The target is a bacterial iron transporter.

Target sequence: MTQTLDTLASGARGTISGYDGDPPMRLLEMGLVPGTPVEVVRLAPLGDPMDVRVRGFHLSVRKAEASRVVIEVAS

Starting antibody Fv, with heavy (HC) and light (LC) chains each numbered sequentially: VH: QVQLVQSGAEVKKPGSSVKVSCKASGGTFSKALIHWVRQAPGQGLEWMGEIFVLDGNIDYNQRFKGRVTITADESTSTAYMELSSLRSEDTAVYYCARAILLGDVFVMVIWGQGTLVTVSS VL: DIVMTQTPLSLSVTPGQPASISCRSSQSVLFFEDLNYLHWYLQKPGQSPQLLIYEASNRFSGVPDRFSGSGSGTDFTLKISRVEAEDVGVYYCMQNDDVPHTFGQGTKLEIK

The two are predicted to dock like this:
């Protein structure tokens, strides 16, 4: 099942399958490339930013960035 | 070769602050993920927090909430950890460590030599 | 916080004999599918910690093949097939699946 990162609820897990449009360079440089597993930990009160677990650290991701991250969600 | 060199030992009074420096040589500091870990005498390792230099993304161990501040200065390739409101139980060796991406995870690989901070009246 | 519990806390081993150290986490550190964010460090006397094993079972570069790691989820084991004098120190398991990252209490390995 394929979604963008910004649409995932807390506790959702998946693997980055690619990017919709130009990838944010900071995400690529932090190692968020296709094949990278991620988990949404929590959302800020207004749903932005998202706290994401990835590669052994937590990353704050704005919904504008997350909307470009394509996720293959674990069934 | 990537190396991390920390500032020297310090003796502090309770209630004061300490700022430990961690200077990187080799590697690209702007892309570094730097951790801070401490070890009280005769005790185990305790993670304090981390900073991703590229965008300033920081995580703190909530045990230290309000007392620890982690920063980085790209112009000098130096990370800092400042611990305020010092107590005697903060006597420890403080390490910085750089994580390297191994397989699918960043793992602390390169460690500084440690900085002894002694808090005594 | 994820609590990491090591057993034993102290181990005295005759040179050439095997050693085994257990690490249990209070909750799973299996991040997704097969990825166990569990690592092993050795701190030799007077030194900074050094990485031995990452992701439960992968030897770091330069680590002798007498060191091996296994396990998944909540139960992990570090094994030394033949203990040598240079293996003396304190062994720590560590998880970075969640914040705060946490270490086990350490297992002191001595030669008898």
């Amino acid at each position: 099942m394929t979604q963008t990162l910004d649409t995932l609820a807390s506790g959702a897990r998946g693997t980055i399958s690619g990017y919709d449009g130009d990838p944010p360079m900071r995400l690529l440089e932090m190692g968020l490339v296709p094949g990278t597993p991620v988990e949404v930990v929590r959302l800020a009160p207004l749903g932005d930013p998202m706290d994401v677990r990835v590669r052994g650290f937590h990353l704050s991701v704005r919904k504008a960035e997350a909307s470009r991250v394509v996720i293959e969600v674990a069934s | 070769q990537v190396q991390l060199v920390q500032s020297g030992a310090e003796v502090k009074k309770p209630g004061s602050s300490v700022k430990v420096s961690c200077k990187a040589s080799g590697g690209t500091f702007s892309k570094a993920l730097i951790h801070w870990v401490r070890q009280a005498p005769g005790q185990g390792l305790e993670w304090m927090g981390e900073i991703f230099v590229l965008d300033g993304n920081i995580d703190y161990n909530q045990r230290f909430k309000g007392r620890v501040t982690i920063t980085a200065d790209e112009s000098t390739s130096t990370a800092y950890m400042e611990l305020s409101s010092l107590r005697s139980e903060d006597t420890a060796v403080y390490y910085c460590a750089r994580a390297i991406l191994l397989g699918d995870v960043f793992v602390m690989v390169i460690w500084g030599q440690g900085t002894l901070v002694t808090v005594s009246s | 916080d994820i609590v990491m519990t090591q057993t034993p806390l102290s181990l005295s081993v005759t040179p050439g004999q095997p050693a085994s150290i257990s690490c249990r986490s209070s909750q799973s550190v299996l991040f997704f599918e097969d990825l166990n964010y569990l690592h092993w460090y050795l701190q030799k006397p007077g030194q900074s910690p050094q990485l031995l094993i990452y992701e439960a079972s992968n030897r770091f570069s330069g680590v002798p093949d007498r060191f091996s790691g296994s396990g998944s989820g909540t139960d992990f084991t570090l094994k030394i097939s033949r203990v040598e004098a240079e293996d003396v120190g304190v062994y720590y398991c560590m998880q970075n699946d969640d914040v705060p990252h946490t270490f086990g209490q350490g297992t002191k390995l001595e030669i008898k």

Every structure and change in binding described here is a prediction, not a measurement.

## Candidate 1

Q: What does HC N57R + HC F106D do to the starting design?

A: Computed binding holds about level, and the start remains the incumbent. HC R57 trades hydrogen bonds to the backbone of target H58 and S60 for a bond to S60 and a salt bridge with D51, though it approaches the target's like-charged R42. HC D106 loses contact with target M30 but keeps its backbone bond to R55 and takes over the R55 salt bridge from HC D104. These exchanges may cancel out.

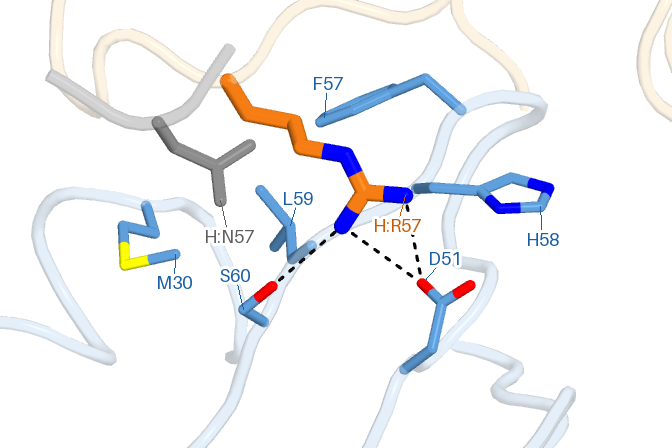
HC N57R near target D51, H58 and S60, with the old side chain gray, the new one orange and target residues blue. Only one of the repeated predictions is pictured each time, with dashes for its possible hydrogen bonds; the discussion ignores those that don't recur across predictions.

## Candidate 2

Q: What about HC F106S alone?

A: It brings a large predicted loss. In CDR-H3, HC F106 lies against target M30, R55 and F57, and the serine variant cannot be placed reliably. Serine probably removes that contact surface without offering the salt bridge that aspartate can make.

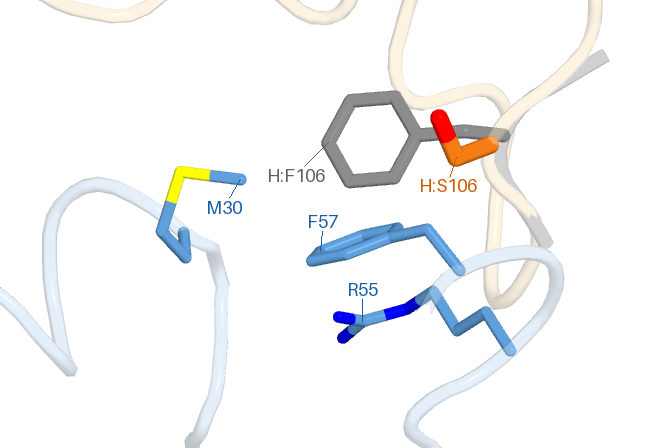
HC F106S with target M30, R55 and F57.

## Candidate 3

Q: How does LC Y37S fare in CDR-L1?

A: It underperforms in silico. The tyrosine rests against target R55 and G56. The variant's binding geometry is uncertain, but serine is likely too short to cover this patch.

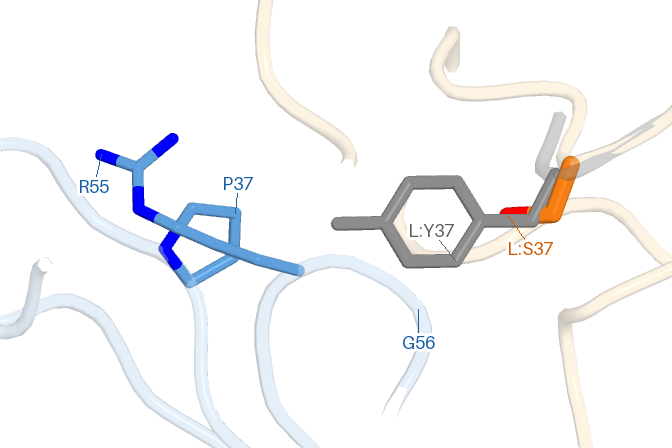
LC Y37S beside target P37, R55 and G56.

## Candidate 4

Q: What happens with LC F31M in the same loop?

A: Computed binding goes down. LC F31 touches target P37, V38, E39 and R53, while its backbone hydrogen-bonds to R13. No dependable arrangement emerges for methionine, suggesting that a flat, rigid ring suits this surface better than a flexible hydrophobic chain.

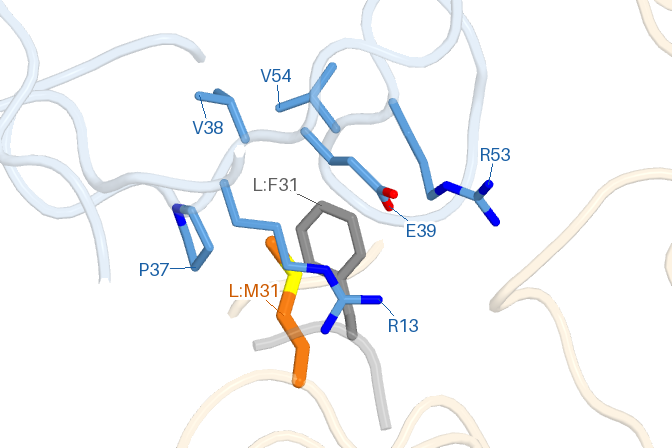
LC F31M among target R13, P37, V38, E39 and R53.

## Candidate 5

Q: How do two arginines, HC L33R + LC L30R, compare with the incumbent?

A: The pair is far inferior by the score. HC L33 contacts target F57, whereas LC L30 only grazes target R13. Charge beside the hydrophobic F57 or repulsion from R13 could be responsible, but the new complex is too uncertain to tell.

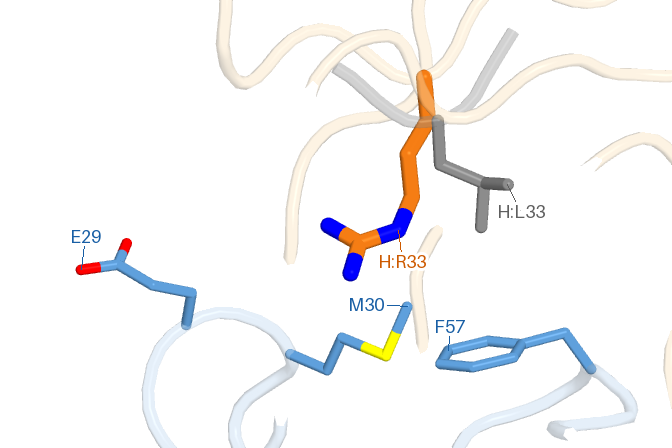
HC L33R near target E29, M30 and F57.

## Candidate 6

Q: And two asparagines, LC F32N + LC V99N?

A: The modelled interaction gets weaker. LC F32 sits against target R13, G14, P37 and A74, and LC V99 against target H58. The new contacts are unresolved, though losing nonpolar surface at either site is a plausible cause.

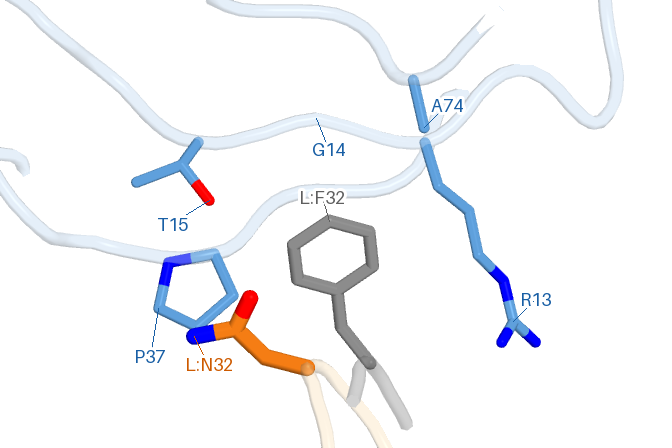
LC F32N with target R13, G14, P37 and A74.

## Candidate 7

Q: What comes of HC L54I + HC F106Y?

A: Computed binding goes up, making this the new incumbent. In CDR-H2, leucine touches target R26, while isoleucine also reaches E29 and M30. HC Y106 preserves the phenylalanine's contacts and adds a hydrogen bond to the backbone of target M30, presumably through its hydroxyl. Elsewhere, LC L35 loses touch with target P37. Either mutation could improve the fit against the target's helix.

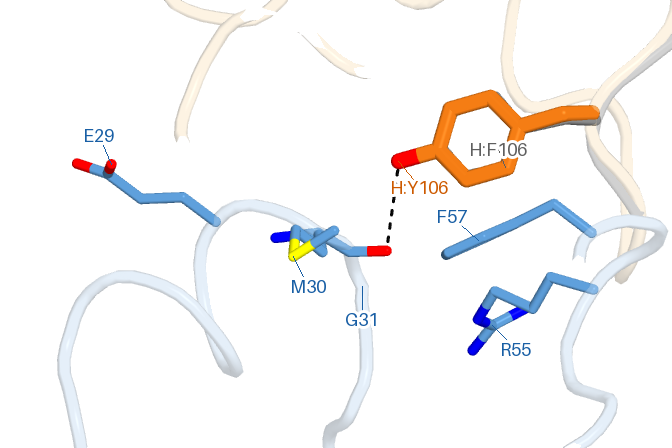
HC F106Y beside target M30, G31, R55 and F57.

## Candidate 8

Q: Where does HC D55I + LC F31K land?

A: It underperforms badly in silico. HC D55 touches target M30 and forms a salt bridge with R26 that isoleucine cannot make. LC K31 replaces a ring with positive charge near target R13 and R53. Both changes look costly, although there is no trustworthy structure to check.

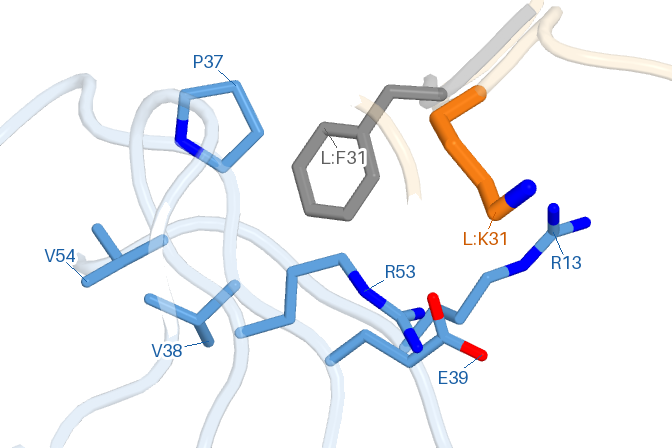
LC F31K among target R13, P37, E39 and R53.

## Candidate 9

Q: What is the effect of LC Y37F + LC D97N?

A: The result is a predicted gain, and both mutations join the incumbent. LC F37 still rests against target R55 and G56, so the hydroxyl appears dispensable. In CDR-L3, LC N97 keeps the backbone hydrogen bond to target R53 and replaces the salt bridge with another hydrogen bond. These similar contacts do not explain the gain.

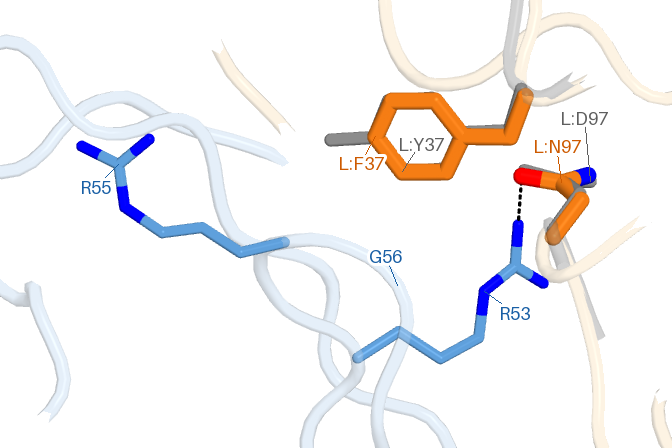
LC Y37F + LC D97N with target R53, R55 and G56.

## Candidate 10

Q: How does HC N57E perform?

A: It is inferior by the score. Glutamate stays against target L59 and bonds to both the backbone and side chain of S60, but gives up asparagine's bond to the H58 backbone. HC D55 also loses contact with target M30, while LC F31 gains a backbone bond to target R13. The lost contacts may matter more than the new ones.

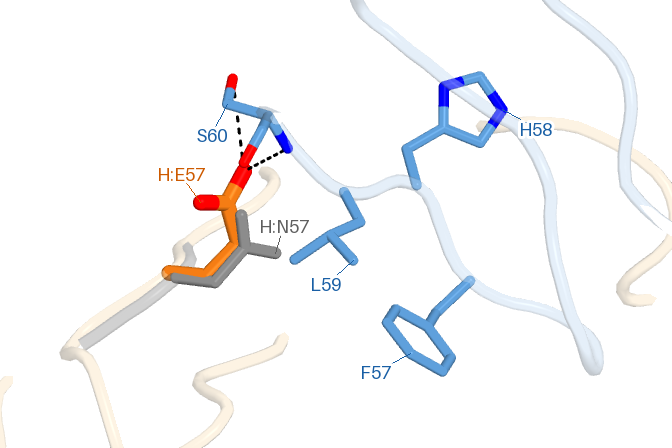
HC N57E alongside target F57, H58, L59 and S60.

## Candidate 11

Q: What does HC G103Y do in CDR-H3?

A: The modelled interaction gets stronger, and this candidate becomes the incumbent. Glycine only brushes target R55, whereas HC Y103 hydrogen-bonds to it through its own backbone. Replacing flexible glycine may steady the loop in a shape that favors this bond.

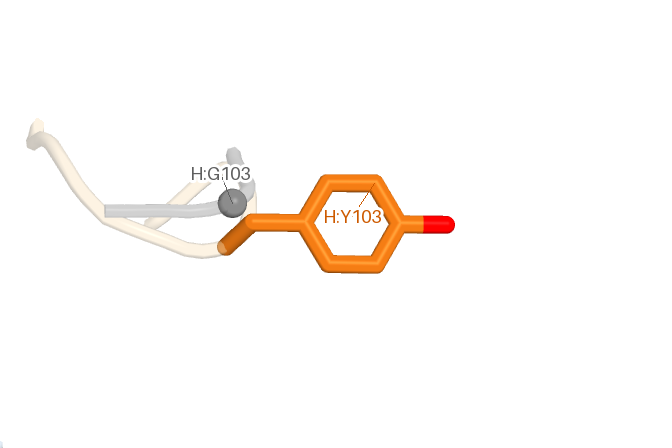
HC G103Y, with no target residue close enough to be drawn.

## Candidate 12

Q: What about HC V105D, two residues along?

A: Computed binding goes down sharply. Valine lies against target R55, but aspartate bonds to the backbone of G56 instead and makes no salt bridge. CDR-H2 also loosens: HC I54 loses target R26, and HC N57 loses its L59 contact and S60 backbone bond. Nonpolar contact with the arginine seems more useful here than an opposite charge.

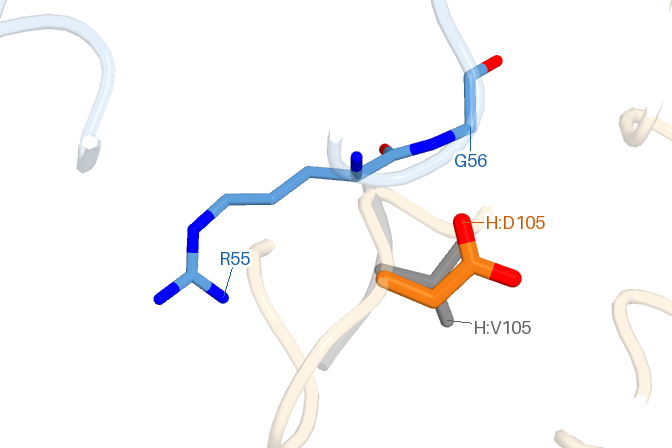
HC V105D beside target R55 and G56.

## Candidate 13

Q: How does HC D59H + LC F37Q compare?

A: It gives a predicted loss. HC D59 hardly reaches target H58, while histidine contacts H58 and L59 and bonds to D51, S60 and the H58 backbone. However, LC Q37 gives up the ring's contact with target R55 and only skims G56. HC L101 also loses target R55, and the polar contacts of CDR-L3 rearrange. Given the LC Y37S result, the missing ring is the likelier cause.

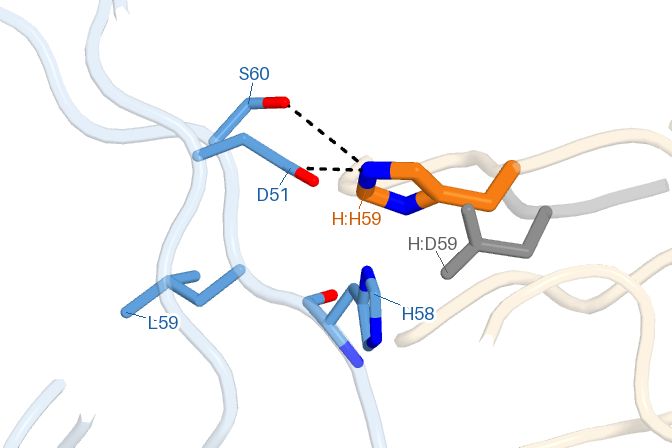
HC D59H with target D51, H58, L59 and S60.

## Candidate 14

Q: What follows from HC Y106F + LC V99I?

A: This pair underperforms in silico. HC F106 loses the hydrogen bond to the backbone of target M30 and keeps the other contacts, while LC I99 touches target H58 as valine does. That points toward the tyrosine hydroxyl, although a cost from the bulkier isoleucine cannot be excluded.

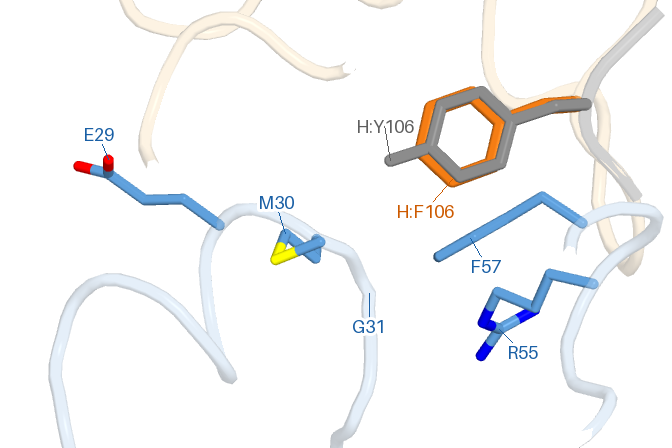
HC Y106F near target M30, G31, R55 and F57.

## Candidate 15

Q: How does LC F31E + LC V99Q fare?

A: The modelled interaction gets much weaker, so the incumbent stays. Polar side chains replace the ring against target P37, V38, E39 and R53 and the valine against target H58. The variant's placement is unreliable, but lost hydrophobic contact and repulsion between LC E31 and target E39 are both plausible.

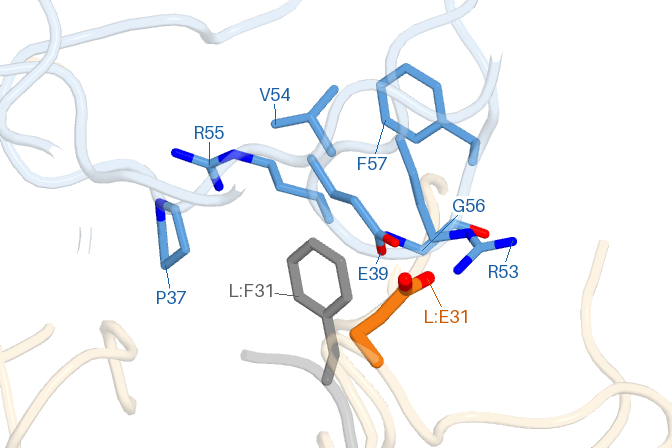
LC F31E among target P37, E39, R53 and V54.

## The overall best

Candidate 11, carrying HC L54I + HC G103Y + HC F106Y + LC Y37F + LC D97N, is far superior to the start by the score, and its interface is predicted with confidence.

Final sequence: VH: QVQLVQSGAEVKKPGSSVKVSCKASGGTFSKALIHWVRQAPGQGLEWMGEIFVIDGNIDYNQRFKGRVTITADESTSTAYMELSSLRSEDTAVYYCARAILLYDVYVMVIWGQGTLVTVSS VL: DIVMTQTPLSLSVTPGQPASISCRSSQSVLFFEDLNFLHWYLQKPGQSPQLLIYEASNRFSGVPDRFSGSGSGTDFTLKISRVEAEDVGVYYCMQNNDVPHTFGQGTKLEIK

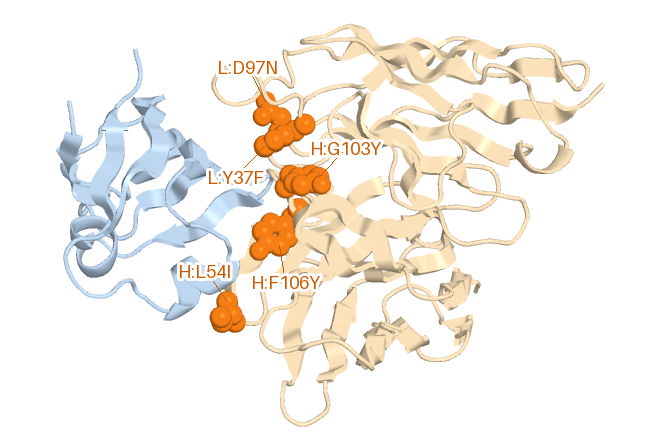
The final complex, with the target pale blue, the binder pale orange and side chains that differ from the start as orange spheres.

## What this target wants

The predictions favor aromatic and nonpolar side chains around target M30, R55, G56 and F57: tyrosine at HC 106, valine at HC 105 and phenylalanine at LC 37. They also favor backbone hydrogen bonds from CDR-H3 to target R55, with tyrosine preferred to glycine at HC 103. The patch around target P37 suits phenylalanine at LC 31 and probably LC 32, and asparagine is preferred to glutamate at HC 57.

Paired mutations give more tentative support to isoleucine at HC 54 and aspartate at HC 55 near target R26, leucine at HC 33, asparagine at LC 97 and valine at LC 99.

The changes to avoid, by these predictions, are serine at HC 106 or LC 37, losing the ring at LC 31, and aspartate at HC 105. Although this target surface is rich in arginine, adding an acidic residue never produces a predicted gain among these candidates.